The target was 5,6,7,8-tetrahydromethanopterin hydro-lyase, also known as formaldehyde-activating enzyme. The binding site spanned several of its β-strands, a largely nonpolar helical surface beside them, and a stretch of helix and loop toward the C-terminus.

Target sequence: MTQALQIGESFVGDGVNAAHVNTVFGHREGPAGVAWASALATPSQGHVPFVTVLRPSLPVKPLTLFVTKSAPAGDEHGLLIWGPAQAGIAAGVADALADAVISREQADSHVIIAAVWVNPKADDAEAVFANNRLSVRTALENGALSLPDTDDVIAARNSPANPFFTPQPRSDSPSQTVDSGSSE

The starting design was a 66-residue minibinder: GGSFSVQLNEDTWVSVLMDQDDEGNVHLEVFTYERDEDGKFVLVDVEEKELTEQEAVDFLMSLVFH

Predicted starting complex, target first:
Amino acid sequence: MTQALQIGESFVGDGVNAAHVNTVFGHREGPAGVAWASALATPSQGHVPFVTVLRPSLPVKPLTLFVTKSAPAGDEHGLLIWGPAQAGIAAGVADALADAVISREQADSHVIIAAVWVNPKADDAEAVFANNRLSVRTALENGALSLPDTDDVIAARNSPANPFFTPQPRSDSPSQTVDSGSSE
Amino acid sequence: GGSFSVQLNEDTWVSVLMDQDDEGNVHLEVFTYERDEDGKFVLVDVEEKELTEQEAVDFLMSLVFH
């Protein structure tokens, strides 16, 4: 893996339990590390950042800051954020390490900022967990592969699609992760 | 490359495409979408930015913390 800054995103699932994760991955001594530490020390209104853990006293590697994209909308929303969404991010980062999307050397030298949105109407903790796990894993891989490629953007300019707009229906894969496949 | 997207509020979605050269300079294309009367997001602005790596991270974090 290079020492260059990597950003990624992935949307997994549909409906209220879908996950959308953004990642910033970079060397802990560079701008990503500064942002990681600054966000933790000086949290913005309702964006309660915290260090992502697999278990008590077992933070995931690379050290991953979990940041909500908006303030929790009440106690039930908060429980979904801090419970299954957080656990999903932890497991997905661990998956990226196990699958060598992130190298063992990078696990110690780099940090991740994971910006996570959980729909206030989400109602299925297991889906939230599974979708966030796959979403962060895929976002990190997209970043490592520098996806999307410029050529893919040019090719898609006449048929843009996102979770809120699709010019033509897709037959059996509504997830954006299908469109971000492994391209180099 | 790489991409990054944030819904800033109920009606506004921002997508960012990033490219970075061998020297670490960052080119961003920032797409702003606003929800129309039918509830669909429509592209309303495209801005290109040429940034240092530090400026790029600052910008991305500003979207997260809007």

All structures and changes in binding described here were computed, and none was measured.

In the starting model, the binder's first strand lay against the target's sheet, where binder Ser3 and Ser5 hydrogen-bonded to target Glu9. The second strand contributed Trp13, Leu17 and Met18, and the binder's helix presented a nonpolar face made of Val57, Leu60, Met61, Val64 and Phe65. Each new design was built on and compared with the best so far, called the reference.

The first design made the substitution L17I in the binder's second strand. Of the two, the starting design and the L17I variant, the better predicted binder was the variant, by a wide margin. Leu17 had rested against target Pro148 and Val153, whereas Ile17 met Thr150 and Val153. Elsewhere, binder Asp19 gained a hydrogen bond to target Thr150, and binder Phe31 and Tyr33 engaged target Arg157, while binder Glu53 drew away from target Pro31. β-branched residues suit strands, so isoleucine may have helped seat the whole sheet. This design became the reference.

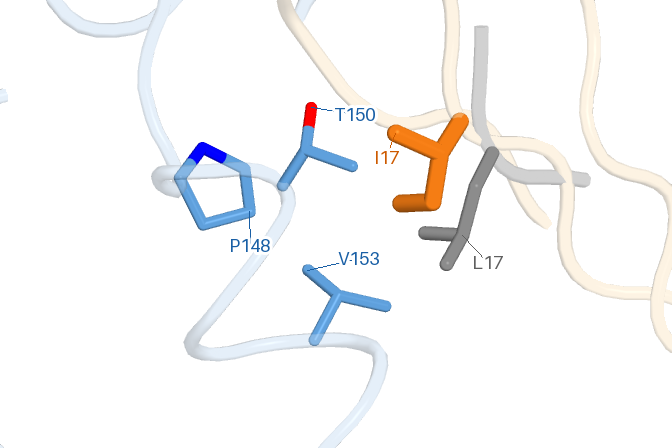
L17I beside target Pro148, Thr150 and Val153, with the old side chain in gray, the new one in orange and target residues in blue. The close-ups each come from a single predicted structure, whose polar contacts are dashed; the discussion ignores those that don't recur across predictions.

The predicted outcome of V6N, in the first strand, was a gain in binding. Val6 had only grazed target Asn22, and Asn6 lay just as lightly against target Lys69. Binder Phe4 lost its contact with target Ile7, and binder Ser5 its backbone hydrogen bond to target Asn22. These contacts did not explain the gain. V6N was carried forward.

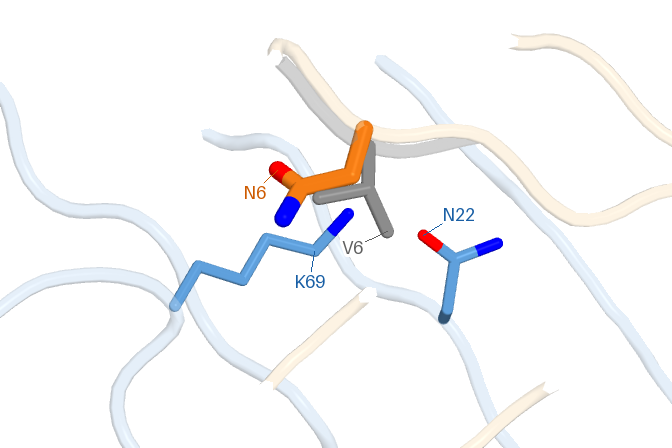
V6N, shown with target Asn22 and Lys69.

The effect of S3V, in the same strand, on modelled binding was negative. Valine kept the contact with target Pro148 and added one with Val153, but it had no hydroxyl to offer target Glu9. The extra nonpolar contact apparently did not repay the lost hydrogen bond, and the reference stood.

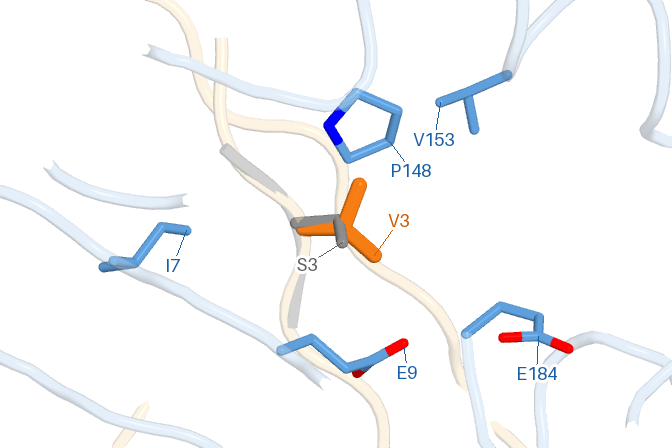
S3V, shown with target Ile7, Glu9, Pro148 and Val153.

The next design placed V64F in the binder's helix. Between it and the reference, the reference was predicted to bind far better. Val64 had sat against target Ala115, and with phenylalanine there the complex could not be modelled reliably. An aromatic ring may be too large for that space, although there was no dependable structure to confirm this.

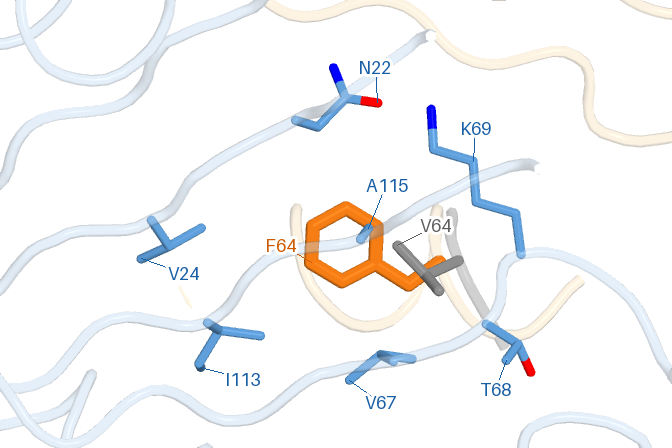
V64F, shown with target residues including Val24, Ile113 and Ala115.

Pairing S3T in the first strand with E50H in the fourth brought a predicted gain in binding. Like serine, Thr3 hydrogen-bonded to target Glu9 and touched Pro148. Position 50 had no lasting contact with the target before or after. Binder Gly1 gained a backbone hydrogen bond to target Thr150, and binder Asp19 settled against the same residue. Threonine combines valine's branched shape with serine's hydroxyl, which makes it a plausible contributor, but neither substitution was tested alone. Both entered the reference.

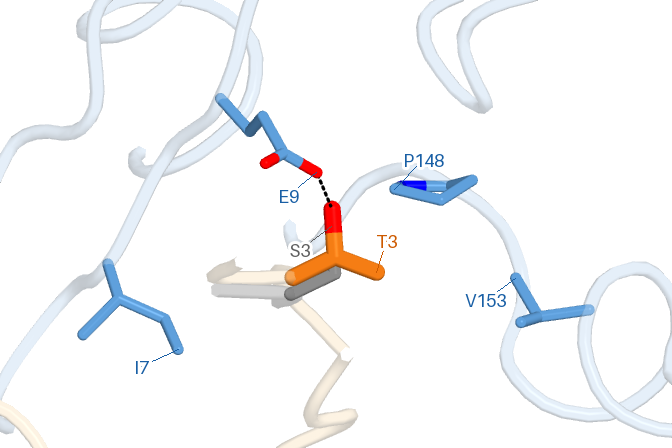
S3T, shown with target Ile7, Glu9, Pro148 and Val153.

The joint effect of S5Q in the first strand and E53Q in the helix on computed binding was strongly negative. Ser5 had hydrogen-bonded to target Glu9 through both backbone and side chain. Gln5 merely leaned on Glu9, though it kept a backbone bond to target Lys69 and added one to Asn22. The bonds from binder Thr3 to target Glu9 and from binder Gly1 to target Thr150 also disappeared. Gln53, meanwhile, bonded to the backbone of target Gln3 and fitted more closely against Leu5 and Pro31. Disruption around Glu9 seemed the likelier cause of the loss, and neither substitution was kept.

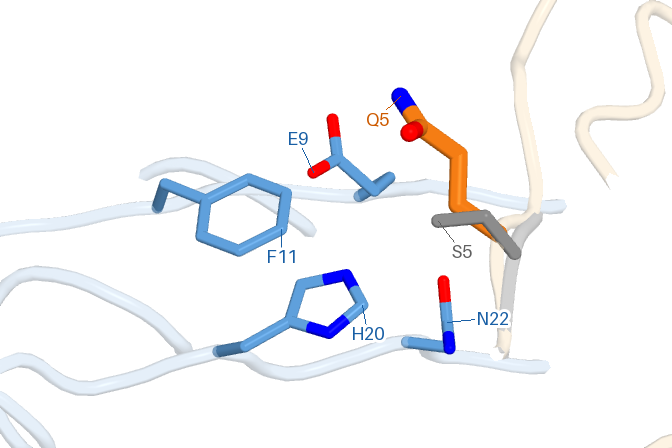
S5Q, shown with target Glu9, Phe11, His20 and Asn22.

Of the reference and a design carrying L43F in the fourth strand, the better predicted binder was the reference. Leu43 had lain against target Arg157, whose long side chain offers nonpolar surface as well as charge. Phe43 only brushed Arg157 and Asn158, suggesting that the flat ring fitted this surface less well despite its greater size.

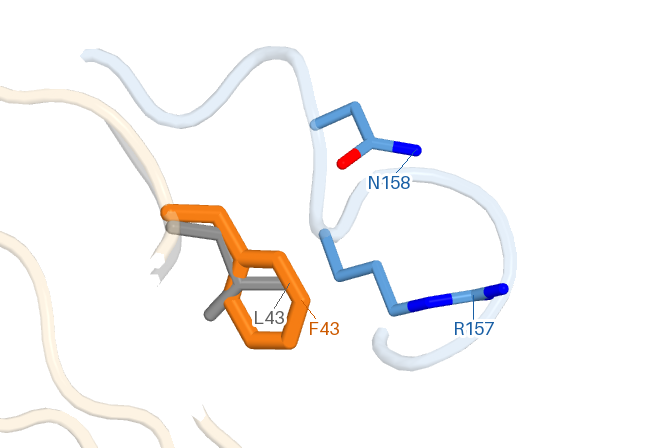
L43F, shown with target Arg157 and Asn158.

The outcome of Q54E, in the helix, was no real change in predicted binding. Glutamine and glutamate are similar in shape, and both touched target Pro31, a contact that seemed indifferent to the added charge. The reference retained Gln54.

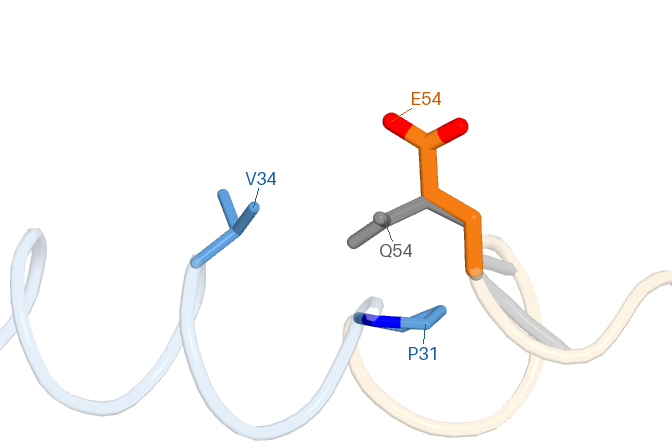
Q54E, shown with target Pro31 and Val34.

Farther along the helix, M61Q had a strongly negative effect on expected binding. Met61 had nestled against target Ile113, and the variant gave no trustworthy model of the complex. Glutamine is close to methionine in length, so the likely problem was a polar amide in nonpolar surroundings, where it would shed water without finding new hydrogen-bond partners.

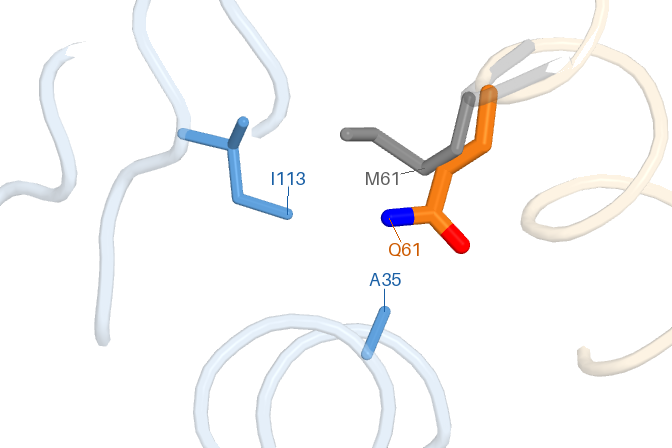
M61Q, shown with target Ala35 and Ile113.

Another design combined N6Y in the first strand with Y33D in the third. Of this design and the reference, the reference was by far the better binder in the predictions. Tyr33 had hydrogen-bonded to the backbone of target Arg157 and rested on Pro160, while Asp33 made no stable contact. Tyr6 pressed against target Asn22 and Lys69, and the first strand changed partners. Binder Gly1 left target Thr150 for the backbone of Leu5 and Ile7, and binder Thr3 and Ser5 lost hydrogen bonds to target Glu9. The missing tyrosine, the rearranged strand or both could have been responsible.

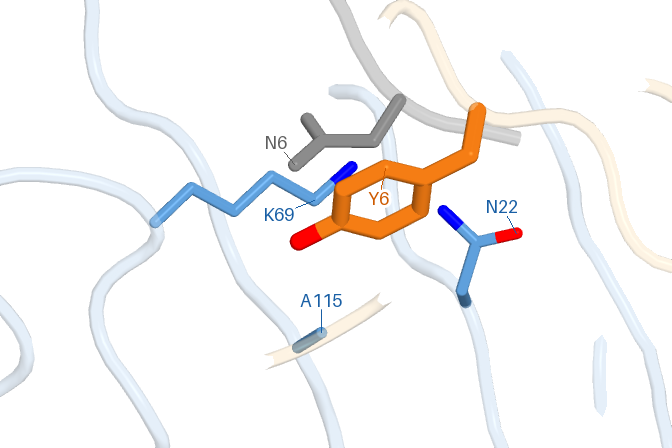
N6Y, shown with target Asn22, Lys69 and Ala115.

R35L in the third strand, together with E53M in the helix, produced essentially no change in modelled binding. Neither residue at position 35 held a contact with the target. Met53 rested on target Ala4, which Glu53 had only skimmed, and binder Gln20 gained a hydrogen bond to target Gln3. These additions near the target's N-terminus brought no evident net benefit, and the pair was not kept.

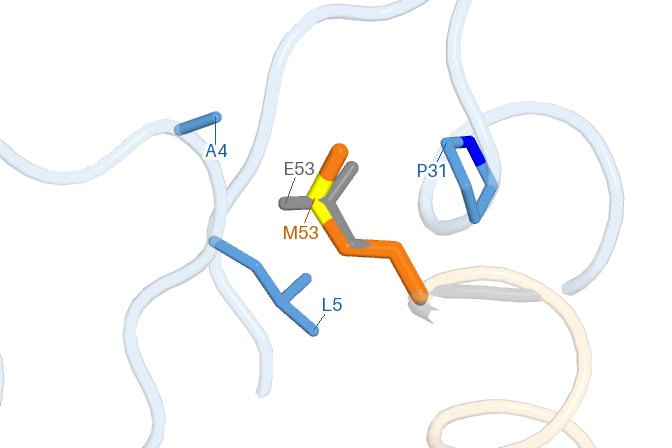
E53M, shown with target Ala4, Leu5 and Pro31.

The effect of L43E, in the fourth strand, on predicted binding was negative. Glu43 formed a salt bridge with target Arg157 in place of leucine's packing. Charged groups pay to give up their water, so a salt bridge need not outweigh a snug nonpolar contact. Together with L43F, this suggested that leucine's fit mattered more here than bulk or complementary charge.

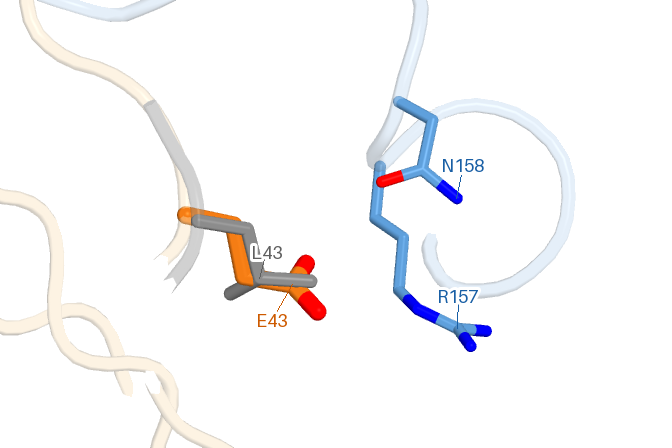
L43E, shown with target Arg157 and Asn158.

E10F, in a binder loop, was then combined with Y33F in the third strand. Between this design and the reference, the predictions favored the reference. Position 10 had no persistent target contact in either form. Phe33, lacking tyrosine's hydroxyl, lost both the bond to the backbone of target Arg157 and the contact with Pro160. Binder Gly1, Ile17 and Asp19 also lost contacts with target Thr150. The hydroxyl may have anchored this side of the interface, though an effect of E10F could not be excluded.

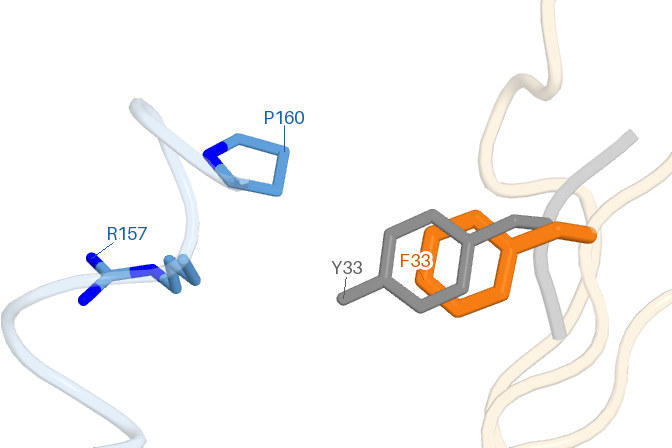
Y33F, shown with target Arg157 and Pro160.

The computed outcome of Q7L, in the first strand, was no appreciable change in binding. Gln7 had made no regular contact with the target. Leu7 reached target Phe164, and binder Thr3 gained a backbone hydrogen bond to target Asn22. Why these contacts did not help was unclear, and Gln7 stayed.

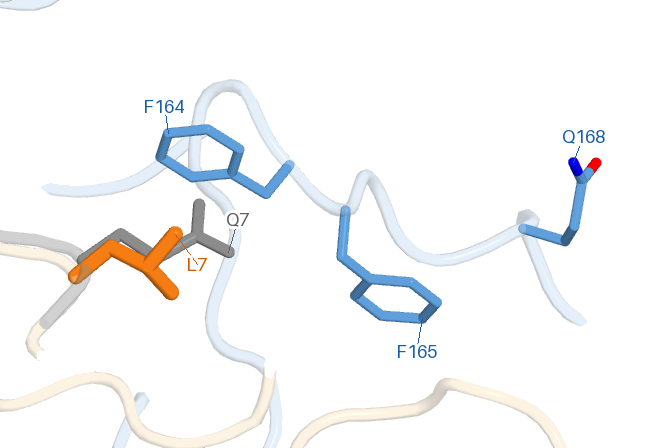
Q7L, shown with target Phe164, Phe165 and Gln168.

In the helix, V57W had a negative effect on predicted binding. Val57 had touched target Leu5 and Pro31, and tryptophan extended that reach to Val24, Phe25, Ala32 and Ala35. However, binder Leu60 shifted from target Ile7 to Leu5, and binder Asp19 no longer packed against target Thr150. The large ring may have won its own contacts at the expense of the fit elsewhere.

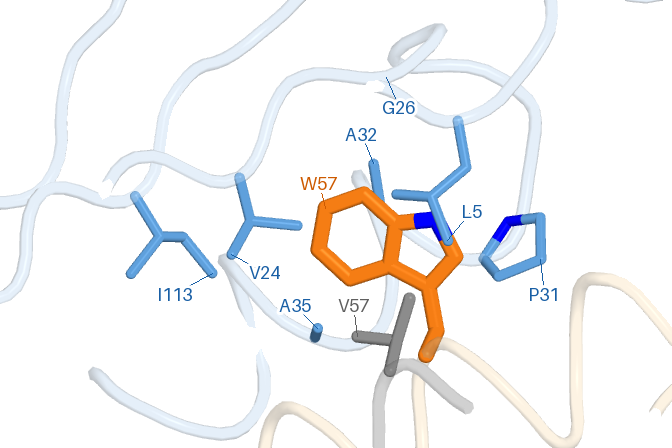
V57W, shown with target residues including Leu5, Val24, Pro31, Ala32 and Ala35.

The best design overall carried S3T, V6N, L17I and E50H. It was predicted to bind far better than the starting design, and its interface was modelled with confidence.

Final sequence: GGTFSNQLNEDTWVSVIMDQDDEGNVHLEVFTYERDEDGKFVLVDVEEKHLTEQEAVDFLMSLVFH

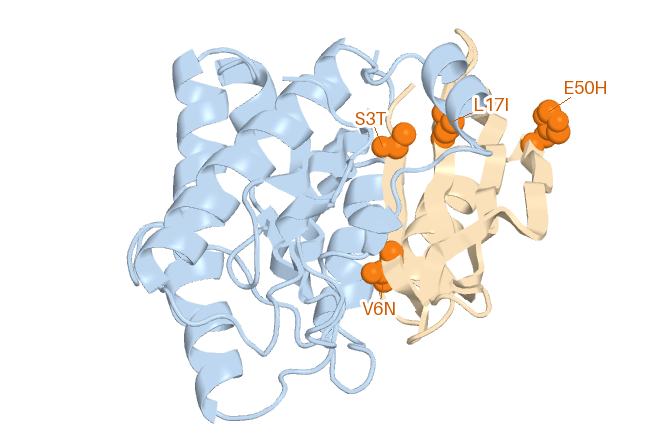
The final complex, with the target in pale blue, the binder in pale orange and the side chains that differ from the start as orange spheres.

Against this target, the predictions favored small hydroxyl-bearing residues at binder positions 3 and 5, able to hydrogen-bond to target Glu9. They preferred asparagine to valine at position 6, for no clear structural reason. Along the target's C-terminal stretch, they favored binder Ile17 against Thr150 and Val153, and binder Leu43 against Arg157. Binder Tyr33, bonded to the backbone of that arginine, also appeared worth keeping, although it was only ever replaced alongside another substitution.

On the binder's helix, the predictions favored nonpolar side chains of moderate size: Val57 against target Leu5 and Pro31, Met61 against target Ile113, and Val64 against target Ala115. They disfavored aromatic bulk at binder positions 43, 57 and 64, a polar amide at 61 and a negative charge at 43. Designs that gave up hydrogen bonds to target Glu9 were consistently predicted to bind less well, even when they gained contacts elsewhere.